A Nanobody Against an MGMT Family Protein: Worked Problems at the Interface

On one helix of the target sits a histidine, a residue that can form hydrogen bonds and also offer a flat ring for packing. Much of the design's third loop gathers around it, and greasy, polar and charged residues lie close by. The target is an MGMT family protein from Pseudomonas sp., and the binder is a nanobody. Every structure and every outcome below is computed; nothing here has been measured, and whether any of these designs really binds is unknown.

Target sequence: MTEHPTACDDPPHPSPAEIRRTALYLTLHQVPQGKVVSYGELAAMAGLGRAARWVGRLLSQLPHDTTLPWHRVLGAGGRISLPAGTASGDEQRARLRAEGVTVSNNRVDIRRHGWRPIEHSG
Starting nanobody: QVQLQESGGGLVQSGGSLRLSCAASRNISSLDAVGWYRQAPGNQRELVASITNYGTTLYVDSVKGRFTISRDIAENTVYLQMNSLNPEDTAVYYCKGERLYRGRIDTYWGKGTQVTVSS

The predicted pose of the binder on its target:
């Protein structure tokens, strides 16, 4: 039997689901304090297309004590998707306000607070 | 424990190019992402670009089209190619490694390398 070097393979290949989760969480971590993104924008930035349903599910899987800024993720037009009166919805609004983000009528002004990788004039 | 070391900074004239390197002390693939950040005097440190272990890249708009992040697994190094530099790019540039575990991120910072763009 011919001996070939059987070096250990690279770490096990992650499943497609693990790749999506990792990309999304690491992208979410980049969203700065005082800035917000939509579900679709976050998915696009993470290389996942506009899979907004996946974003919501992946955010719901975060542990209670996560340091990832899930509160900075909003629906289209700056809408807060979590219902008022729920613990998570109330916490999201509180965290945004603590960061200096104005929340009015269940919306955030995305022109003021949106995190968009747009080259500014200078 | 991963240690990161930046190199490649320096003084360059406006319109010029630099390539920054972020060398890892151990297998770079053990990090889920590596990013470049910069901090000008009096400002907060801000993201410039990042790349995941799976090749997904993210750029802030102010550098998109001018900067390219890439990874060389064999060399345990992440690069930032910076083209068309202008004085507003002047800053200390830091490499950040991230490891995602169970919804938490462990963060590793390099010491930084100065980039100065003269007019």
């Amino acid at each position: 039997m011919t001996e070939h070097p059987t070096a250990c393979d690279d770490p096990p290949h992650p499943s497609p689901a693990e790749i999506r989760r990792t990309a999304l969480y690491l992208t979410l971590h980049q969203v700065p304090q005082g800035k917000v993104v939509s579900y679709g924008e976050l998915a696009a930035m993470a290389g996942l297309g506009r899979a907004a349903r996946w974003v919501g599910r992946l955010l719901s899987q975060l542990p209670h004590d996560t340091t990832l800024p899930w509160h900075r993720v909003l629906g289209a037009g700056g809408r807060i998707s979590l219902p008022a009166g729920t613990a998570s919805g109330d916490e999201q609004r509180a965290r945004l306000r603590a960061e200096g983000v104005t929340v009015s009528n269940n919306r955030v002004d995305i022109r003021r607070h949106g995190w968009r990788p747009i080259e500014h004039s200078g | 424990q991963v240690q990161l070391q930046e190199s490649g900074g320096g003084l360059v004239q406006s319109g010029g190019s630099l390539r920054l390197s972020c060398a890892a002390s151990r297998n770079i693939s053990s990090l889920d992402a590596v990013g470049w950040y910069r901090q000008a005097p009096g400002n907060q440190r801000e993201l410039v670009a990042s790349i995941t272990n799976y090749g997904t890249t993210l750029y802030v708009d102010s550098v998109k089209g001018r900067f390219t992040i890439s990874r060389d697994i064999a060399e345990n190094t992440v690069y930032l190619q910076m083209n068309s530099l202008n004085p507003e790019d002047t800053a200390v540039y830091y490499c950040k490694g991230e490891r995602l575990y169970r919804g938490r991120i462990d963060t590793y910072w390099g010491k930084g390398t100065q980039v100065t763009v003269s007019s």

The histidine is H29 of the target. Its helix also supplies T22, Y25, L26 and Q30. Around it lie M45, the loop from P63 to L68, and a stretch near the end of the chain with W115, P117 and I118. In the starting model, the binder's CDR3 meets this helix and loop through E98, L100, G103, R104 and I105. Its CDR2 residue Y54 packs against P14, I19 and T22, and L58 rests on Q30. Each round below mutates the reference, meaning the best design so far. A mutation is carried forward only if the new design is predicted to be better.

Problem. The first round makes two CDR3 mutations, Y101H and I105N. Y101 has no lasting contact with the target, while I105 packs against H29 and L68. I would be grateful to learn whether this double variant is expected to keep, gain or lose binding to the target.

Solution. It is likely to lose binding, and the reference stands. The model settles on no reliable arrangement, so no new contacts can be read. Asparagine is polar and gives up isoleucine's greasy surface, which may be part of the cause, but the two mutations are not separated here.

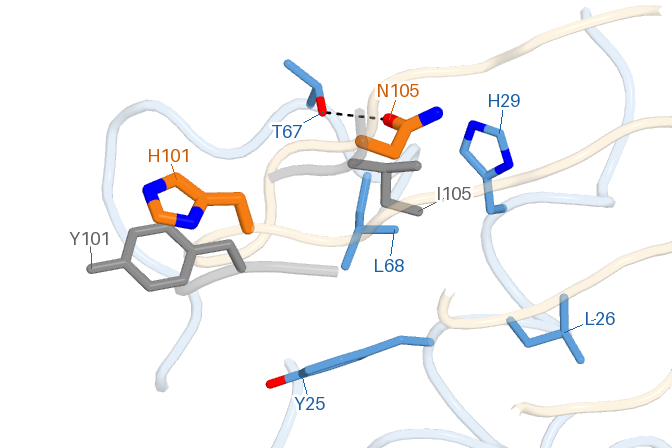
I105N and Y101H, with the old side chains in gray, the new ones in orange and target residues Y25, L26, H29, T67 and L68 in blue. Dashes in these pictures mark polar contacts in a single prediction; the text counts only contacts that most of the models share.

Problem. L100, also in CDR3, packs against T22 and Y25 of the target helix. The mutation is L100F. Is this variant predicted to bind the target less well than the reference?

Solution. Yes, the prediction is for weaker binding, and L100 stays. The placement of F100 is too uncertain to list its contacts. Phenylalanine is greasy too, so a plausible inference is that its larger ring does not fit where leucine does.

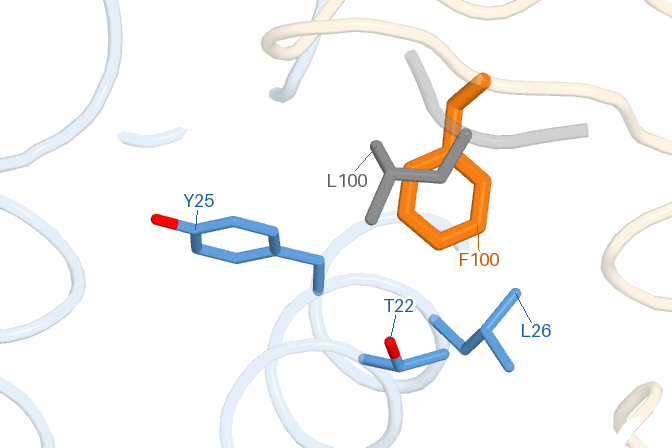
L100F beside target residues T22, Y25 and L26.

Problem. This round pairs T57L in CDR2 with I105T in CDR3. T57 has no steady contact with the target; I105 packs against H29 and L68. After both mutations, is the binder predicted to bind the target more or less avidly?

Solution. Less avidly, according to the prediction, and neither mutation is kept. The model gives no dependable pose for either new residue. Threonine is smaller and more polar than isoleucine, so lost packing may contribute, though T57L could also play a part.

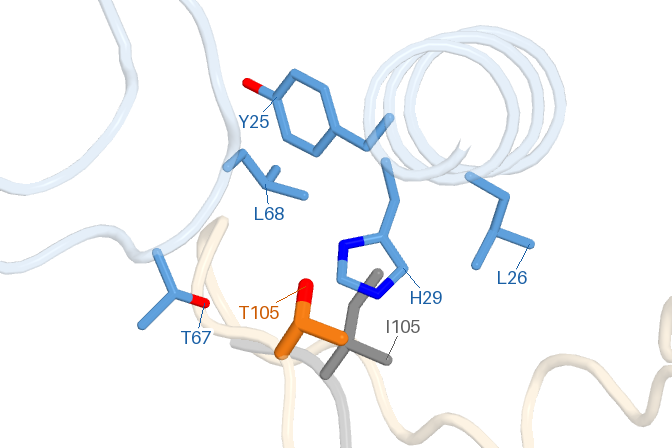
I105T beside target residues Y25, L26, H29, T67 and L68.

Problem. Now Y59H in CDR2 is combined with G103D in CDR3. Y59 only grazes P117, and G103 makes a hydrogen bond to T66 through its backbone. Is this variant expected to keep, gain or lose binding?

Solution. It is likely to gain binding, and by a large margin, so both mutations enter the reference. D103 now packs against P63 and T66 and hydrogen-bonds to T66, while H59 has only slight contact with P117 and I118. Elsewhere V60 reaches P117 and I105 adds L26, though A33 lets go of L26. Aspartate has a polar side chain that glycine lacks, which probably suits T66, but the share owed to each mutation is unknown.

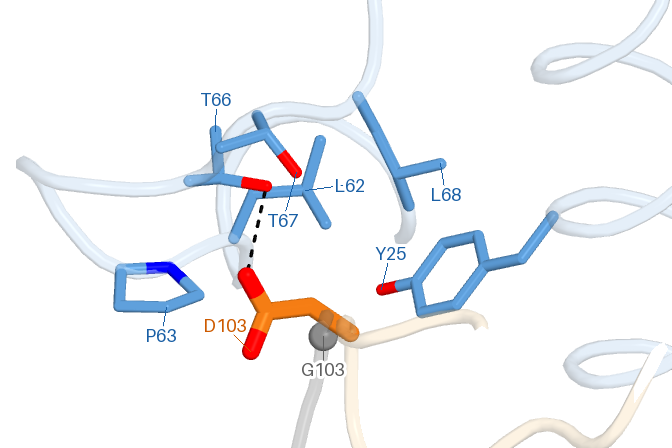
G103D beside target residues Y25, L62, P63, T66, T67 and L68.

Problem. In the new reference, L58 of CDR2 packs against M45 and I118, and T107 of CDR3 lightly touches H29. The mutations are L58F and T107Y. Is this variant predicted to show weaker binding than the reference?

Solution. Yes, the model predicts much weaker binding, and the reference is unchanged. No trustworthy position emerges for either aromatic residue. Both are bulkier than what they replace, so crowding is a reasonable guess, but the round cannot say which one matters more.

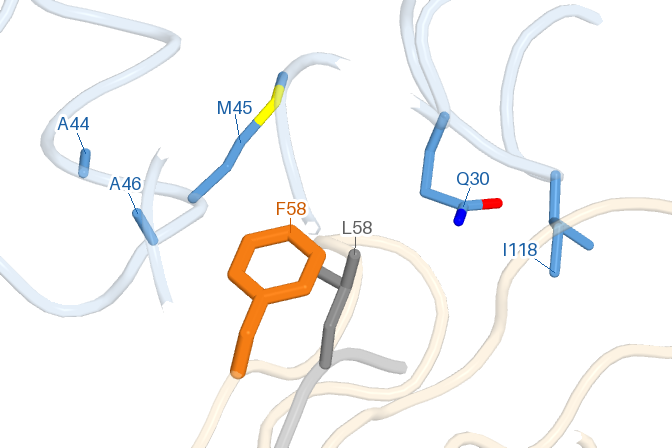
L58F beside target residues Q30, A44, M45, A46 and I118.

Problem. L58 is mutated again, this time to something smaller, in the pair L58A and L100F. L58 packs against M45 and I118, and L100 against T22 and Y25. Is the binder now predicted to bind more or less avidly?

Solution. Far less avidly, by the model's estimate, and both leucines remain. Once more the arrangement is too uncertain to read. Alanine offers little greasy surface to M45 and I118, which may hurt. L100F was also predicted to be harmful on its own, in the earlier reference, so the blame cannot be divided.

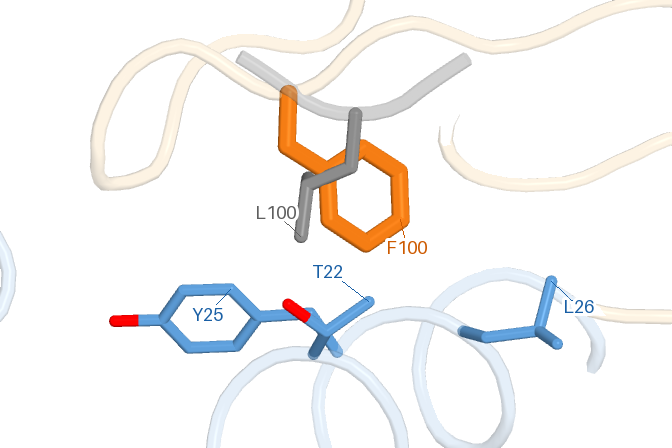
L100F beside target residues T22, Y25 and L26, from the round that also carries L58A.

Problem. E98 in CDR3 packs against L26 and hydrogen-bonds to H29. The mutation E98D keeps the negative charge but shortens the side chain. Is the variant expected to keep, gain or lose binding?

Solution. It is likely to gain binding, so D98 joins the reference. It keeps the hydrogen bond to H29 but no longer packs on L26, a contact that A33 takes up. K96 and T107 now hydrogen-bond to H29 as well, while D32 loses T22 and L58 loses M45. The shorter acid perhaps leaves more room for its neighbors around the histidine.

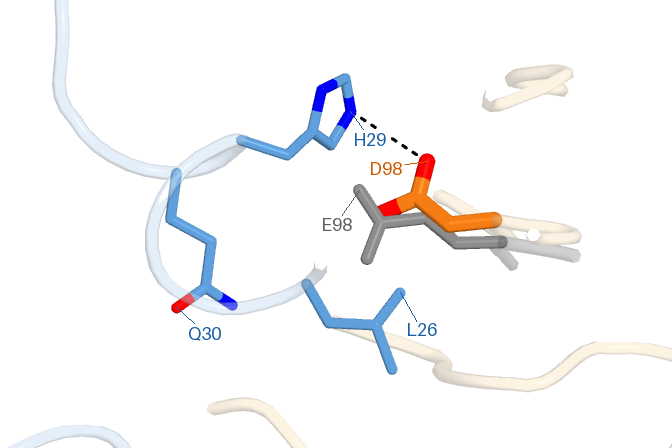
E98D beside target residues L26, H29 and Q30.

Problem. Y101 still has no steady contact with the target. Here Y101H is made alone. Is this variant predicted to bind the target less well than the reference?

Solution. No, comparable binding is predicted, and the reference keeps its tyrosine. H101 does not contact the target steadily either, and the only listed change is that L58 trades I118 for M45. A residue that makes no contact before or after probably has little direct influence on binding.

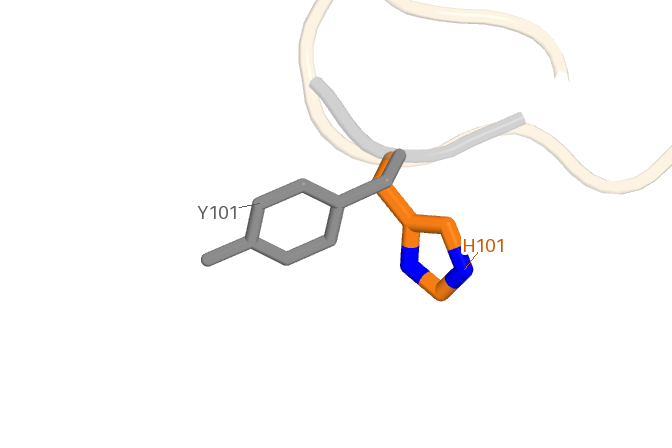
Y101H, with no target residue close enough to be drawn.

Problem. I105N now appears without a partner. In the reference, I105 packs against H29 and L68. After the mutation, is the binder predicted to bind more or less avidly?

Solution. Far less avidly, it is predicted, and I105 stays. No settled pose is found for N105. The likely reason is the one offered before: a polar side chain does not replace greasy packing, at least with the rest of the interface as it stands.

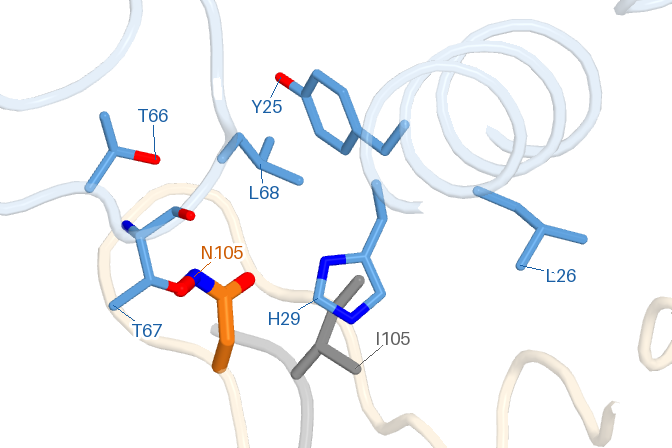
I105N beside target residues Y25, L26, H29, T66, T67 and L68.

Problem. I105L keeps position 105 greasy and changes only the side chain's shape. I105 packs against H29 and L68. Is the leucine variant expected to keep, gain or lose binding?

Solution. It is likely to lose binding heavily, so it is dropped. L105 holds H29 but not L68, and the whole pose shifts. D32 gains T22, L58 gains P117 and the backbone of R102 hydrogen-bonds to R21, but Y54 loses P14 and D61 loses both its packing on E119 and its hydrogen bond to that residue's backbone. Greasiness alone seems not to be enough here; shape appears to count.

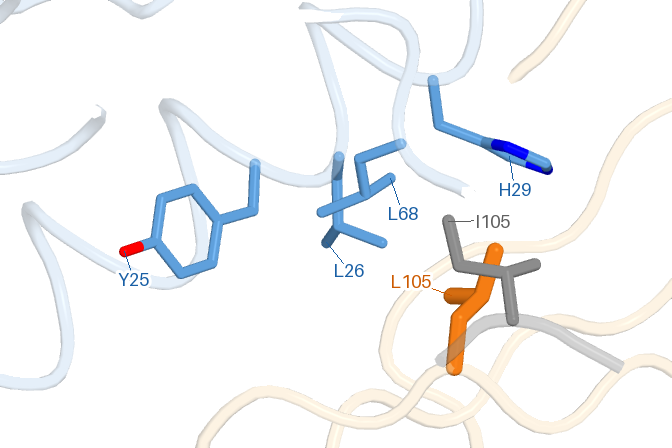
I105L beside target residues Y25, L26, H29 and L68.

Problem. Y101H and I105N return together, now on the updated reference. Y101 touches nothing steadily, and I105 packs against H29 and L68. Is weaker binding predicted for the pair?

Solution. Yes, far weaker binding is predicted, and the pair is rejected again. Its pose cannot be read with confidence. Since Y101H alone made little predicted difference in this same reference and I105N alone was predicted to be very costly, the asparagine is the likelier cause.

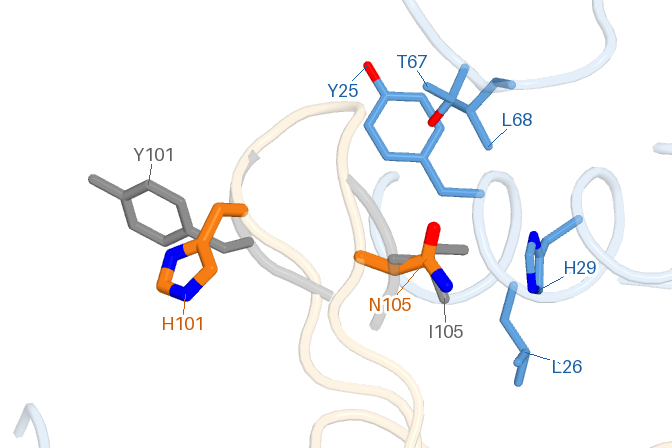
I105N and Y101H beside target residues Y25, L26, H29, T67 and L68.

Problem. Y54 of CDR2 packs against P14, I19 and T22. The mutation is Y54P. Is the binder predicted to bind the target more or less avidly?

Solution. Less avidly, the model suggests, and the tyrosine is retained. P54 has no steady contact with the target, and the pose shifts. D61's hydrogen bond to the backbone of E119 and T107's to H29 both vanish. Proline lacks tyrosine's large aromatic ring, so the lost packing is a natural explanation.

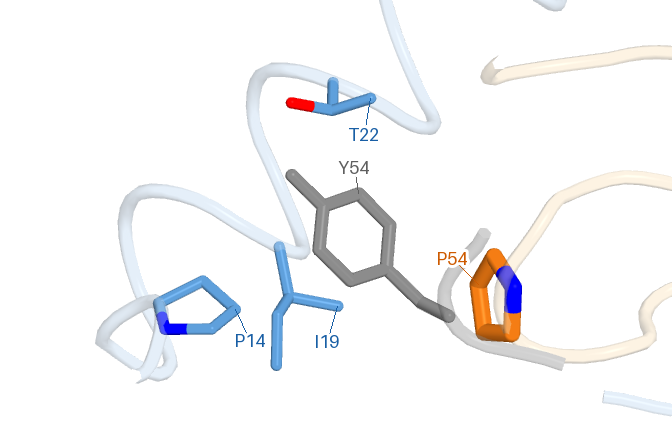
Y54P beside target residues P14, I19 and T22.

Problem. Two acidic residues change together: D32T in CDR1 and D98M in CDR3. D32 packs against L26, and D98 hydrogen-bonds to H29. Is this variant expected to keep, gain or lose binding?

Solution. It is likely to gain binding, and both mutations are carried forward. M98 packs against L26 and H29 in place of the hydrogen bond, while T32 makes only slight contact with T22 and L26. L47 gains Q30, and T107 loses its hydrogen bond to H29. Methionine's long, greasy side chain plausibly suits L26, but the two mutations were not tested apart.

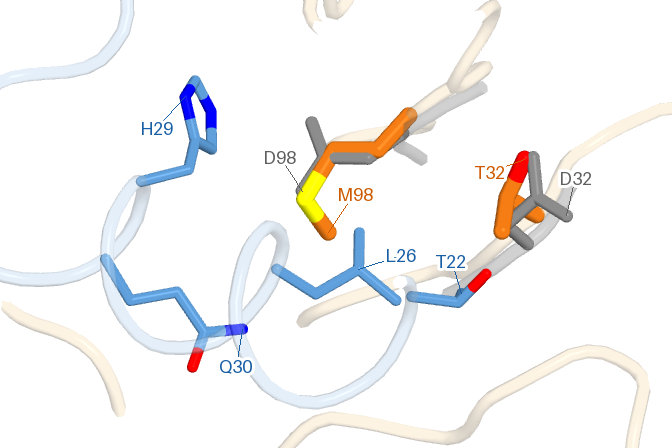
D98M and D32T beside target residues T22, L26, H29 and Q30.

Problem. K96 in CDR3 both hydrogen-bonds to H29 and packs against it. The mutation is K96I. Is the variant predicted to bind the target less well than the reference?

Solution. Yes, much weaker binding is predicted, and K96 stays. The model does not place I96 reliably. Isoleucine's side chain cannot form a hydrogen bond, so losing that link to H29 is a likely part of the cost.

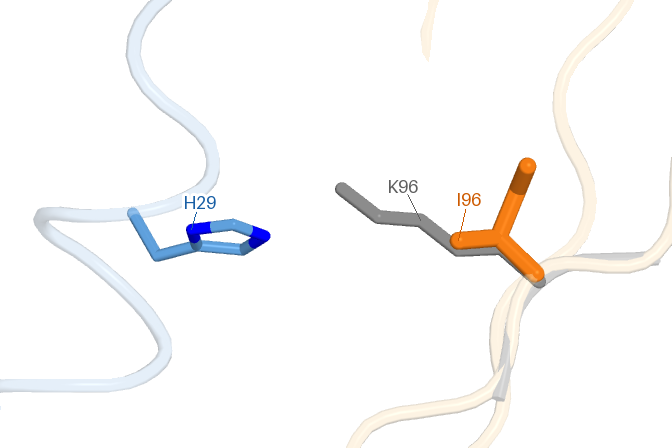
K96I, with the variant laid onto the earlier design's pose, beside target residue H29.

Problem. D103G undoes an earlier mutation and is joined by I105L. D103 packs against P63 and T66 and hydrogen-bonds to T66; I105 packs against L26, H29 and L68. Is the binder predicted to bind more or less avidly?

Solution. Far less avidly, by prediction, so both residues are kept as they were. G103 retains only a backbone hydrogen bond to T66, and L105 holds H29 and L68 but loses L26. T32 gains L26 and Y37 a hydrogen bond to Q30, without making up the difference. Glycine has no side chain to pack on P63, but I105L was already predicted to be costly alone in an earlier reference, so the causes stay mixed.

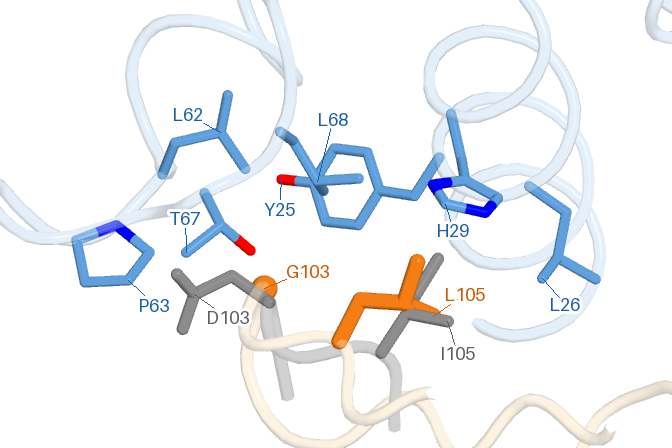
D103G and I105L beside target residues Y25, L26, H29, L62, P63, T67 and L68.

Problem. I105N is tried alone once more, in a reference that now carries T32 and M98. I105 packs against L26, H29 and L68. Is the variant expected to keep, gain or lose binding?

Solution. Here it is likely to gain binding, and N105 enters the reference. It hydrogen-bonds to T67 through both its backbone and its side chain. S50 gains L26, and T52 gains T22 and A23. In exchange, L100 loses T22, and D103 loses P63 and its hydrogen bond to T66. Polar asparagine suits polar T67, and perhaps M98, already packed on L26 and H29, makes the isoleucine easier to spare.

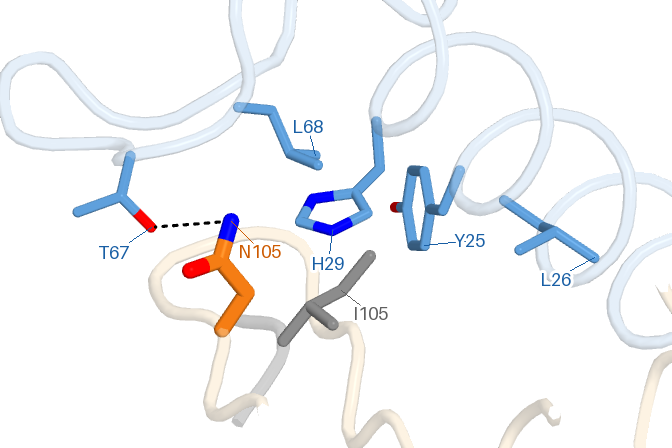
I105N beside target residues Y25, L26, H29, T67 and L68.

Problem. L58V in CDR2 is paired with D103H in CDR3. L58 packs against M45 and I118, and D103 shares a backbone-to-backbone hydrogen bond with T67. Is weaker binding than the reference's predicted here?

Solution. Yes, weaker binding is predicted, and neither mutation is kept. V58 holds I118 but loses M45. H103 packs against P63 and keeps the backbone bond to T67, while T52 and T56 both lose A23. The smaller valine probably covers less greasy surface, though the histidine's effect cannot be separated.

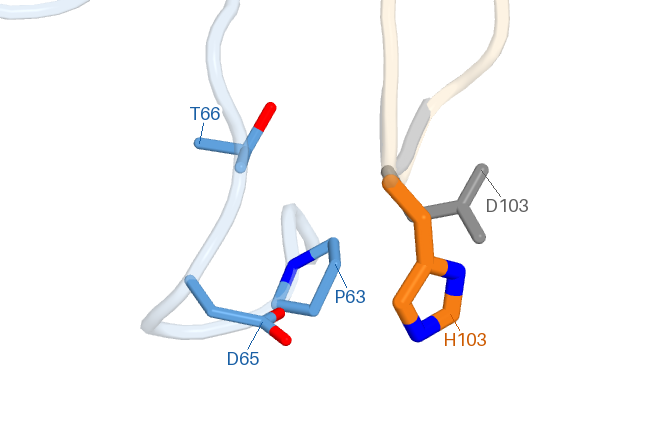
D103H beside target residues P63, D65 and T66.

The best design overall is therefore the reference that entered this round, carrying D32T, Y59H, E98M, G103D and I105N. It is predicted to bind far better than the starting nanobody.

Best design: QVQLQESGGGLVQSGGSLRLSCAASRNISSLTAVGWYRQAPGNQRELVASITNYGTTLHVDSVKGRFTISRDIAENTVYLQMNSLNPEDTAVYYCKGMRLYRDRNDTYWGKGTQVTVSS

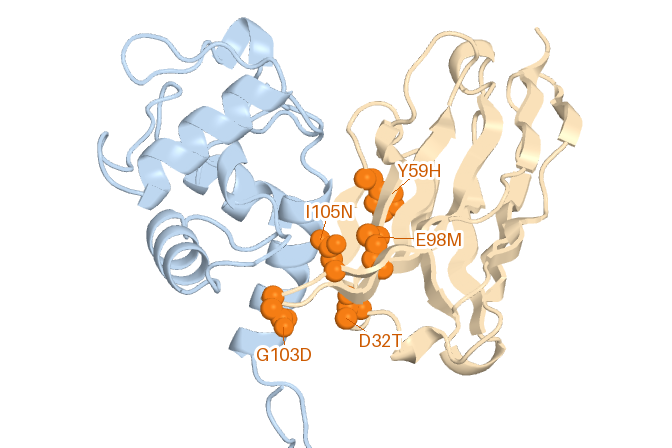
The whole final complex, with the target in pale blue, the binder in pale orange and the side chains that differ from the start as orange spheres.

What does this target want from a binder? The predictions favor a CDR3 that treats H29 and L26 as a mixed site. Position 96 should keep a side chain that can hydrogen-bond to H29, as lysine does; isoleucine is predicted to be very costly. At position 98, the shorter acid was favored over the longer one, and greasy methionine, which packs on L26 and H29, did better still in the predictions, though it arrived together with D32T.

Position 100 favors leucine, and phenylalanine is best avoided. Position 105 depends on its surroundings. Leucine fared badly both times, once alone and once with a partner, and threonine fared badly alongside T57L. Asparagine was predicted to be harmful until T32 and M98 were in place, then helpful, with hydrogen bonds to T67. The lesson is to retest a rejected mutation once its neighbors have changed.

At position 103, aspartate is favored over glycine and histidine, but every comparison there involved a second mutation, so this preference is tentative.

In CDR2, position 54 wants a large aromatic residue against P14, I19 and T22, not proline. Position 58 appears to want leucine against M45 and I118: phenylalanine, alanine and valine all did worse in the predictions, though always with a partner. Position 101 makes no steady contact with the target, and changing it alone is predicted to matter little.